Client: What surface does my 65-residue minibinder cover? The target is a BON domain-containing protein from an Acidobacteriota bacterium, possibly just one domain of it.

Target: MEAEILSDGRVVLQGEVVRPTTSDDAENRVRRIESVSGVVNEIKVLSLSPRDSELRIALYRAIYDWNSPLFRYAMRAMPPIHIIVENGRVTLKGAVATQLESQLASNAANHVSGIFEVRNELRVDN

Starting binder: DPEITLTEIIPDYDEDDNPTFLLILEVDGEQVIVQVEVPPGVSPEEMLERLRRAAENGDLGFLLN

Here is the predicted structure of the unmutated complex.
């Protein structure tokens, strides 16, 4: 089989993966579950527990709530409202179809706990 | 071998407005959030499919390095 499954469920596309053999405890914690080759090297992890991650998730869920008219935008792989979070400040970028949708996004973001400021930079594209 | 379940994939953007995905994982009953790159030349739709297939096959351990 071209793809092999490791004991921990990882996929190897080029052969058997041998998990970290280093004796360093810190490296062992990080690498114990890592694949040596194949699929692991094709998906780049940028961060574990990224800064503001819980806030980013809360904003996504608030803006694209299933009861909201904005929910239809969440059917895309990358929805058109970009939720940019830095130090508790939110900037909404991208485009929506109507001014109502723009206002709904701002209102939803303003109701999320931990937000110090919402800057609405959405464009309205008729 | 830890049990890793992908519970949700959330489209995200970093501070410079670059597309990423936040993966919400359950690792032995505990929530872990991982941010992954959308590589150049790979559409977000293709990236979602890769992530979903990895989850179906139980191939998520590499995310915890």
């Amino acid at each position: 089989m071209e793809a092999e499954i490791l004991s921990d469920g990882r996929v190897v596309l080029q052969g058997e993966v041998v998990r970290p053999t280093t004796s360093d405890d810190a490296e062992n914690r990080v690498r114990r579950i890592e694949s040596v080759s194949g699929v692991v090297n094709e998906i780049k992890v940028l961060s574990l527990s990224p800064r503001d991650s819980e806030l980013r998730i809360a904003l996504y869920r608030a803006i694209y709530d299933w009861n909201s008219p904005l929910f239809r935008y969440a059917m895309r792989a990358m929805p058109p409202i970009h939720i940019i979070v830095e130090n508790g400040r939110v900037t909404l970028k991208g485009a929506v179809a109507t001014q109502l949708e723009s206002q709904l996004a701002s209102n939803a973001a303003n109701h999320v706990s931990g937000i110090f400021e919402v800057r609405n930079e959405l464009r309205v594209d008729n | 071998d830890p049990e890793i379940t992908l519970t949700e994939i959330i489209p995200d953007y970093d501070e410079d407005d670059n597309p990423t995905f936040l993966l919400i994982l359950e690792v032995d009953g505990e929530q872990v959030i991982v941010q992954v790159e959308v590589p150049p030349g790979v559409s977000p739709e293709e990236m979602l499919e890769r992530l979903r297939r990895a989850a179906e096959n139980g191939d998520l351990g590499f995310l915890l390095n």

Consultant: The binder's third strand pairs with the target's backbone from K44 to S49. Its side chains cover the target's helix around R56, I57 and Y60, a loop at M78 and a strand at H82 and I84. Every structure and binding verdict here is predicted, not measured.

Client: The first mutant has E15I, T20L and V34T. Binder E15 forms a salt bridge with target R56 and touches E86, T20 meets target L46, and V34 meets target V45 and L48. Is it correct to say this outperforms the start?

Consultant: No, it is predicted to underperform. The pose shifts, I15 touches target L46 and E86 without the bridge, L20 only grazes target M78, and T34 loses its partners. Either the lost charge pair or the lost nonpolar contact could be responsible.

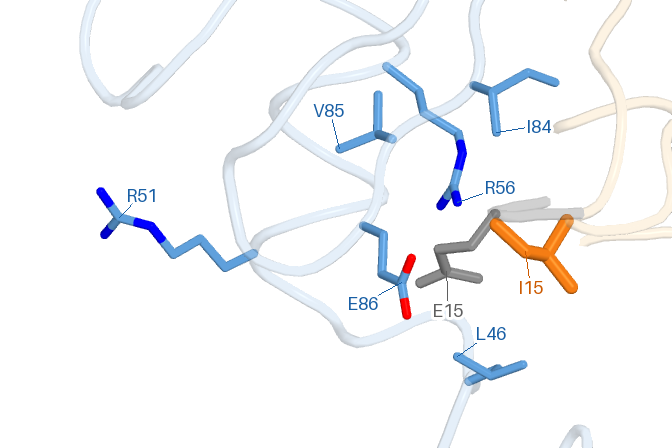
E15I near target L46, R56 and E86, with the old side chain gray, the new one orange and target residues blue. The close-ups each come from a single predicted structure, whose polar contacts are dashed; the text follows the consensus of the predictions, so the two can differ.

Client: Binder F21 rests on target M78, and E45 on target A77. Would F21Y with E45F be a stronger or weaker candidate?

Consultant: Much weaker, the model suggests. Y21 keeps M78 and hydrogen-bonds to A77's backbone, while F45 hardly reaches A77. The binder moves and its I33 loses a backbone bond to target S49, so the added bulk may disturb the fit.

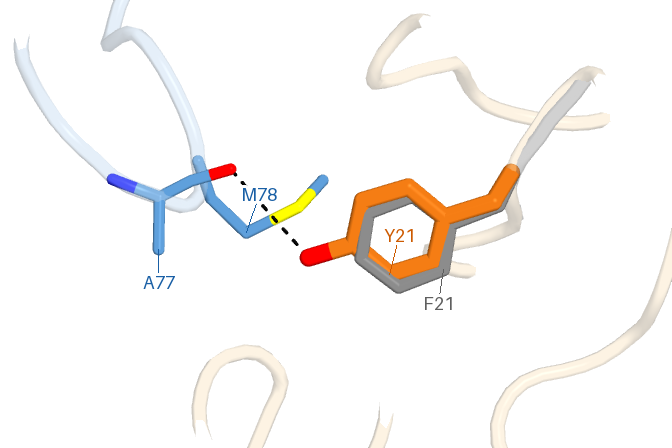
F21Y beside target A77 and M78, with the old binder laid onto the new pose.

Client: How is binding affected by Q35Y and G58V? Binder Q35 makes backbone bonds with target L46 and S47, while G58 has no steady partner.

Consultant: Very negatively, in the prediction. Y35 touches L46, but both backbone bonds vanish as the pose shifts. A rigid ring may disrupt the strand pairing, though V58, still off the interface, could strain a loop that needs glycine's flexibility.

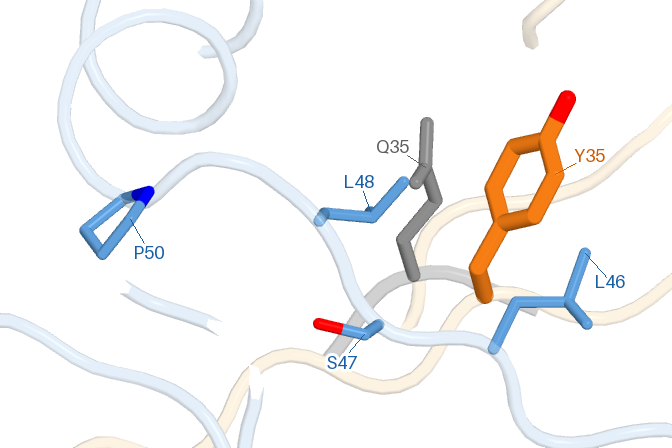
Q35Y with target L46, S47, L48 and P50.

Client: Binder D12 bridges to target R56, M47 lies against target I43, and G61 makes no stable contact. Tell me whether D12T, M47W and G61P leave binding better or worse.

Consultant: Neither; predicted binding looks about equal, so the start remains the current lead. The pose shifts, W47 keeps I43, P61 stays out of contact and T12 only brushes R56. That salt bridge seems dispensable.

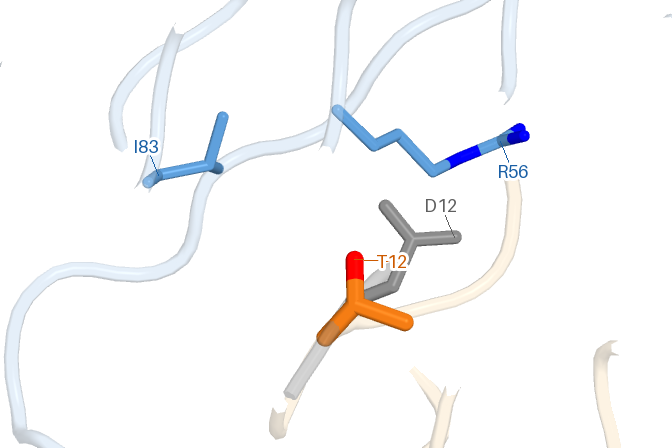
D12T near target R56 and I83.

Client: Next are E15Q, E45Q and L51R. Binder E15 pairs with target R56, E45 touches target A77, and L51 touches target I43. Does this outperform the current lead?

Consultant: No, it is expected to underperform. In a shifted pose, Q15 keeps only target E86, Q45 loses A77, and R51 bonds to the backbone of target A74 and R76. Those bonds apparently don't repay the lost bridge and nonpolar packing.

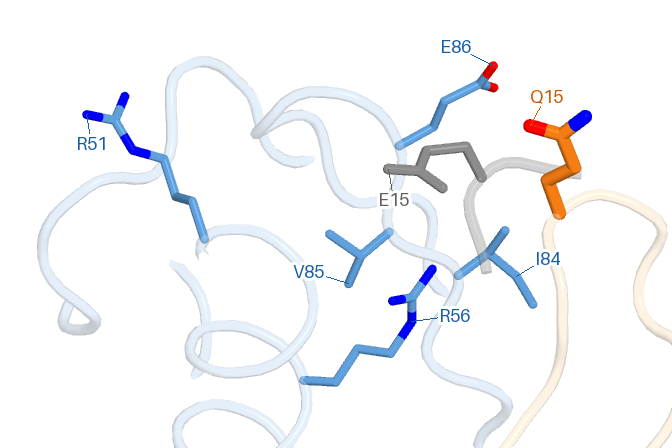
E15Q with target R56, I84 and E86.

Client: Would D12S with D59E be stronger or weaker? Binder D12 has its bridge to target R56, and D59 has no regular partner.

Consultant: Stronger, by prediction, and it becomes the current lead. S12 just skims target R56 and M78, and E59 skims target V40. Binder Y13 gains a hydrogen bond to target P79's backbone, but I33 loses contacts, so the structure offers no clear explanation.

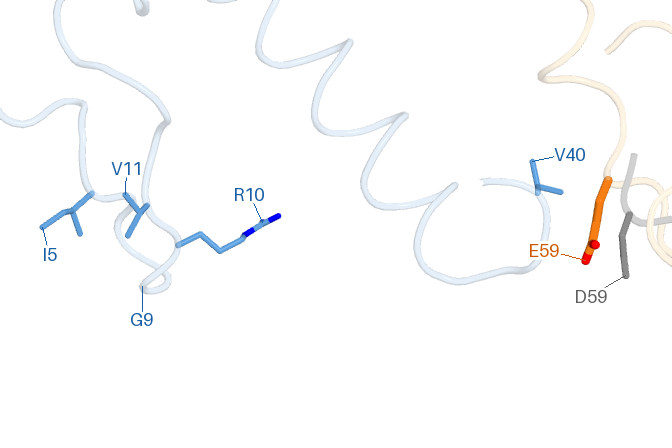
D59E near target I5, V11 and V40.

Client: Binder E15 now sits by the acidic target residues D52 and E86. F21 touches target M78, and R50 touches target V39 and bridges to E42. What do E15W, F21V and R50Q do to binding?

Consultant: They greatly weaken it in the model. The pose shifts, W15 scarcely meets target I84 and E86, Q50 keeps only V39, and V21 loses M78. Valine is plausibly too short to replace the ring, though the other mutations may share the blame.

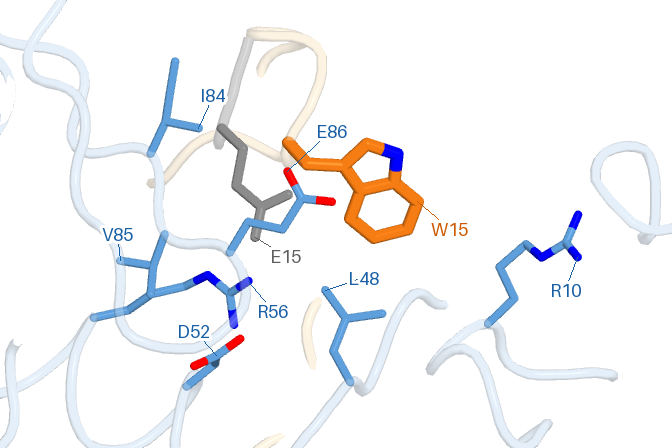
E15W among target D52, R56, I84 and E86.

Client: Do Q35M, R50I and N65T leave binding better or worse? Binder Q35 now hydrogen-bonds to target S53, R56 and the L46 backbone. R50 meets target V39 and E42, and N65 is free.

Consultant: Better, as computed, so this is the new lead. M35 keeps the backbone bond and nestles against target L46, L48 and R56. I50 keeps V39 without the E42 bridge, and T65 stays free. Flexible methionine probably suits those leucines, and isoleucine the valine, but neither is tested alone.

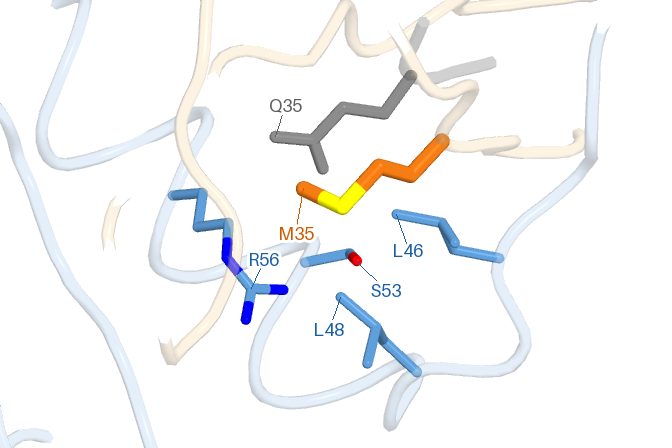
Q35M with target L46, L48, S53 and R56.

Client: Consider Y13M, I24L and E59Y. Binder Y13 touches target M78 and I84 and hydrogen-bonds to H82 and the P79 backbone. I24 meets target I57, and E59 target S7. Is it correct that this beats the current lead?

Consultant: No, predicted performance is on par, and the lead stays. M13 retains M78 and H82 without hydrogen bonds, L24 retains I57, and Y59 has no partner. Packing may matter more at 13 than the hydroxyl does.

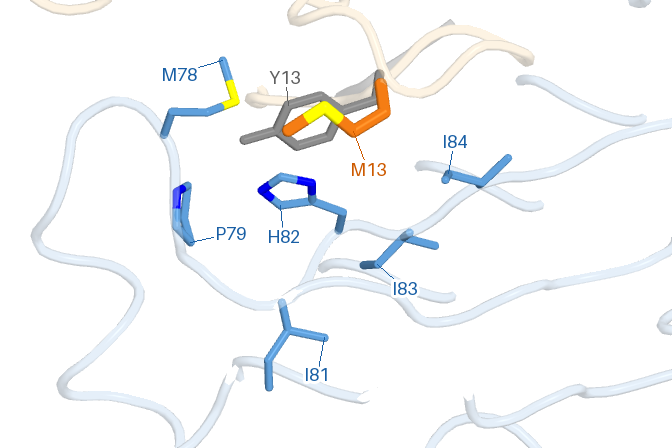
Y13M with target M78, P79, H82 and I84.

Client: Binder S12 grazes target R56 and M78, R53 touches target I5, and N57 grazes I5. Would S12W, R53Y and N57S make a stronger or weaker candidate?

Consultant: Weaker, the prediction says. W12 reaches target R56, Y60 and I83, Y53 finds target V36, and S57 touches nothing. However, binder I10 loses target I57 and P11 loses Y60, so tryptophan may be crowding out its neighbors.

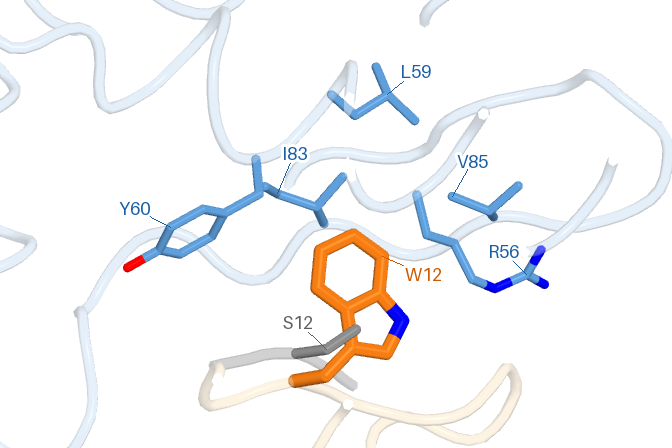
S12W against target R56, Y60 and I83.

Client: How does binding respond to I10D, P11Y and I50M? Binder I10 covers target I57 and Y60, P11 covers target Y60, M78 and P79, and I50 touches target V39.

Consultant: Very negatively, by prediction. No reliable pose emerges, so new contacts can't be read. Burying aspartate on a nonpolar patch is a likely cost, as is replacing compact proline with tyrosine.

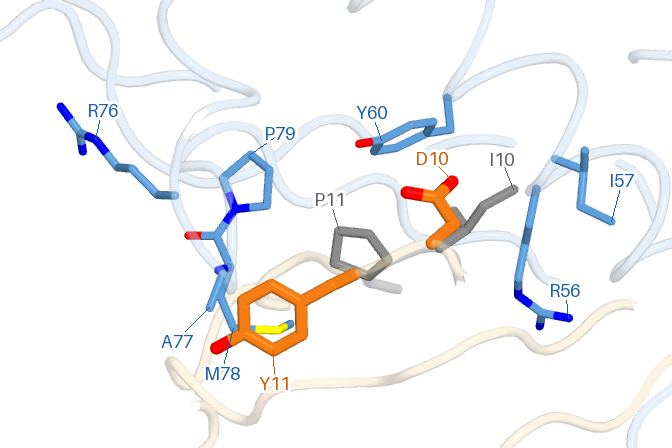
I10D and P11Y near target I57, Y60, M78 and P79, with the mutant laid onto the earlier design's pose.

Client: Binder D1 and Q31 have no steady partners, and T20 brushes target L46 and M78. Is binding better or worse with D1S, T20S and Q31R?

Consultant: Better in the model, and this takes over as the current lead. S1 stays free, S20 brushes M78, and R31 forms a salt bridge with target E54. Binder I33 also gains target S53 and E54. The new charge pair is the likeliest cause, though it isn't isolated.

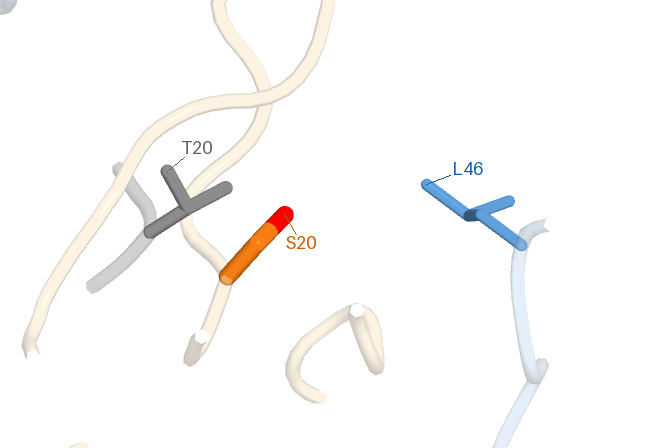
T20S near target L46.

Client: Binder I24 touches target I57, P39 target E42 and I43, and P44 target M78. Does a mutant with I24V, P39K and P44V outperform the current lead?

Consultant: No, it is computed to underperform. The pose shifts and K39 gains a backbone bond with E42, but V24 barely reaches I57 and V44 swaps M78 for target M1. Thinner packing, or losing two stiffening prolines, may explain it.

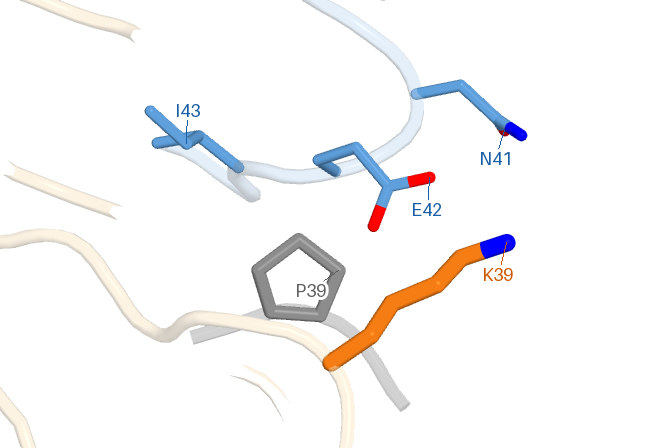
P39K with target N41, E42 and I43.

Client: Stronger or weaker with L22K, R53Q and F62Q? Binder L22 lies against target R56, R53 now lacks a partner, and F62 covers target V40, I43 and V45.

Consultant: Far weaker, it seems, with no trustworthy pose predicted. Lysine would put positive charge beside R56, and glutamine would poorly cover three nonpolar side chains. Either could be enough.

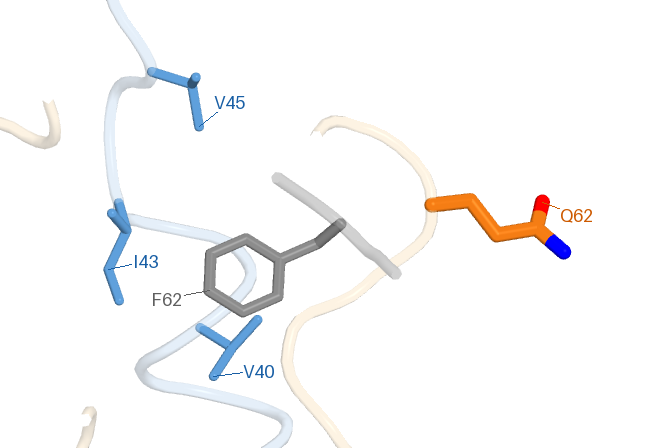
F62Q near target V40, I43 and V45, with the mutant laid onto the earlier design's pose.

Client: Binder D14 touches target L46, I33 touches target S53, E54 and I57, and E37 pairs with target K44's backbone. How is binding affected by D14E, I33K and E37A?

Consultant: Negatively, the model indicates. E14 keeps L46, A37 keeps the backbone bond but packs less, and K33 adds a hydrogen bond to S53 and a bridge to E54. The contacts don't readily explain the decline; perhaps a charge sits poorly beside I57.

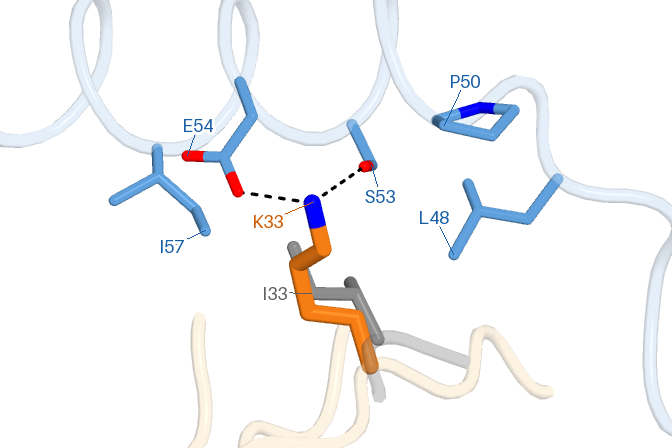
I33K with target S53, E54 and I57.

Client: Binder I9 grazes target E16, while D17 hydrogen-bonds to target H82 and touches I84. Tell me whether I9L with D17T binds better or worse.

Consultant: Far worse, as predicted. L9 has no partner, T17 keeps only I84, and binder Y13 loses its bond to target P79. I suspect the missing H82 bond, since position 9 contributes so little contact.

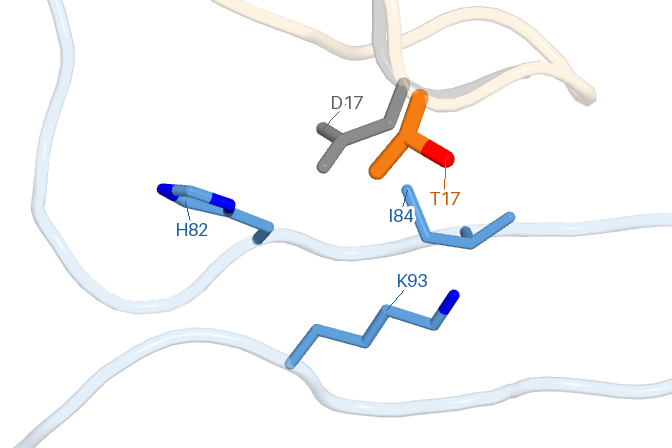
D17T with target H82, I84 and K93.

Client: Is it correct to say T7K with E49A outperforms the current lead? Binder T7 skims target Q14, and E49 touches target V30.

Consultant: No, the two are predicted to be level, so the lead is unchanged. Neither new residue holds a contact, and binder E46 loses its packing on target R29. These contacts appear peripheral.

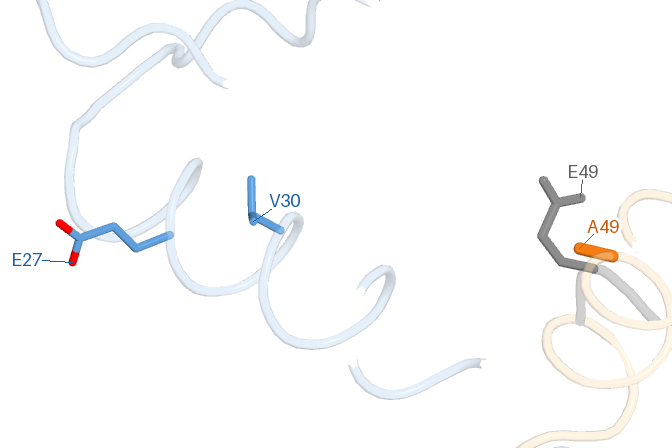
E49A near target E27 and V30.

Client: Binder L6 brushes target Q14, D17 bonds to target H82, and R31 bridges to target E54. Would L6E, D17K and R31N be stronger or weaker?

Consultant: Much weaker, by the computation. The pose shifts, E6 and N31 touch nothing, and K17 leaves H82 and sits by the positive target K93. Both replacements of D17 lose H82, which suggests that bond matters, although the E54 bridge goes here too.

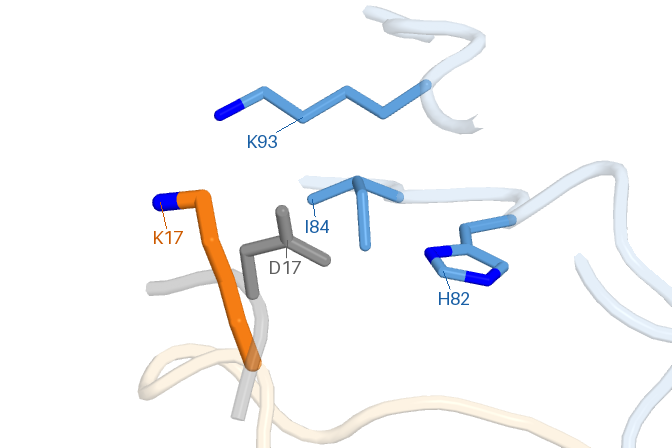
D17K with target H82, I84 and K93.

Client: What do I9Y, P19K and I33E do to binding? Binder I9 grazes target E16, P19 grazes target M78, and I33 covers target S53, E54 and I57.

Consultant: The predicted effect is negative. Y9 has no partner and K19 rests on M78. E33 bonds to S53 but faces E54's like charge, and binder R31 loses its bridge. Mutants with either charge at 33 fall behind, so a nonpolar residue probably fits best.

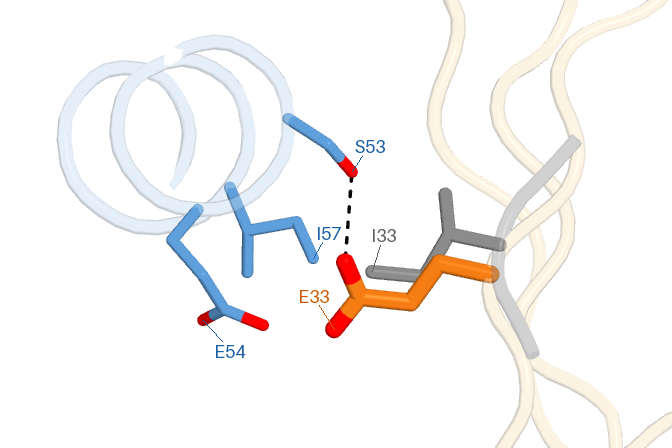
I33E with target S53, E54 and I57.

Client: Which design is best overall?

Consultant: The one carrying D12S, D59E, Q35M, R50I, N65T, D1S, T20S and Q31R. It is predicted to bind far better than the start, with a confidently modelled interface.

Final binder: SPEITLTEIIPSYDEDDNPSFLLILEVDGERVIVMVEVPPGVSPEEMLEILRRAAENGELGFLLT

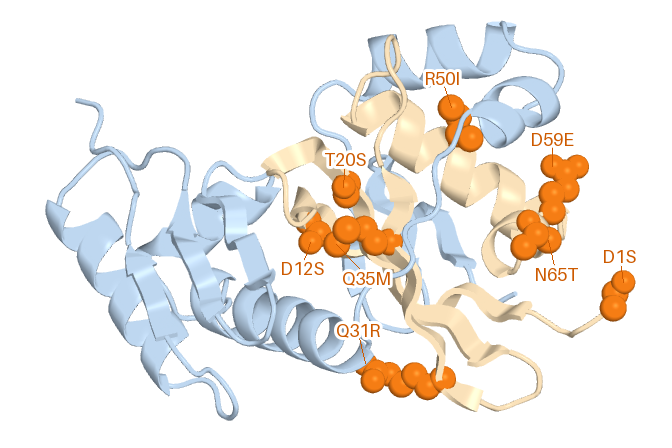
The final complex, with the target pale blue, the binder pale orange and side chains that differ from the start as orange spheres.

Client: So what does this target want from a binder?

Consultant: The predictions favor backbone pairing from binder 35 and 37 to target L46 and K44, with flexible, nonpolar methionine at 35. They favor nonpolar cover too: binder I10, P11, I24 and I33 over target I57 and Y60, L22 on target R56, F21 on target M78, I50 on target V39, and F62 over target V40, I43 and V45.

The favored polar pairs are binder D17 with target H82 and binder R31 with target E54. Binder 12 does well small, 13 accepts tyrosine or methionine, and every mutant replacing E15 falls behind.

The models argue against charged or polar residues at binder 10, 22, 33 and 62, large rings at 12 and 35, and shorter side chains at 21 and 24. Because the mutations come in groups, each of these preferences remains an inference.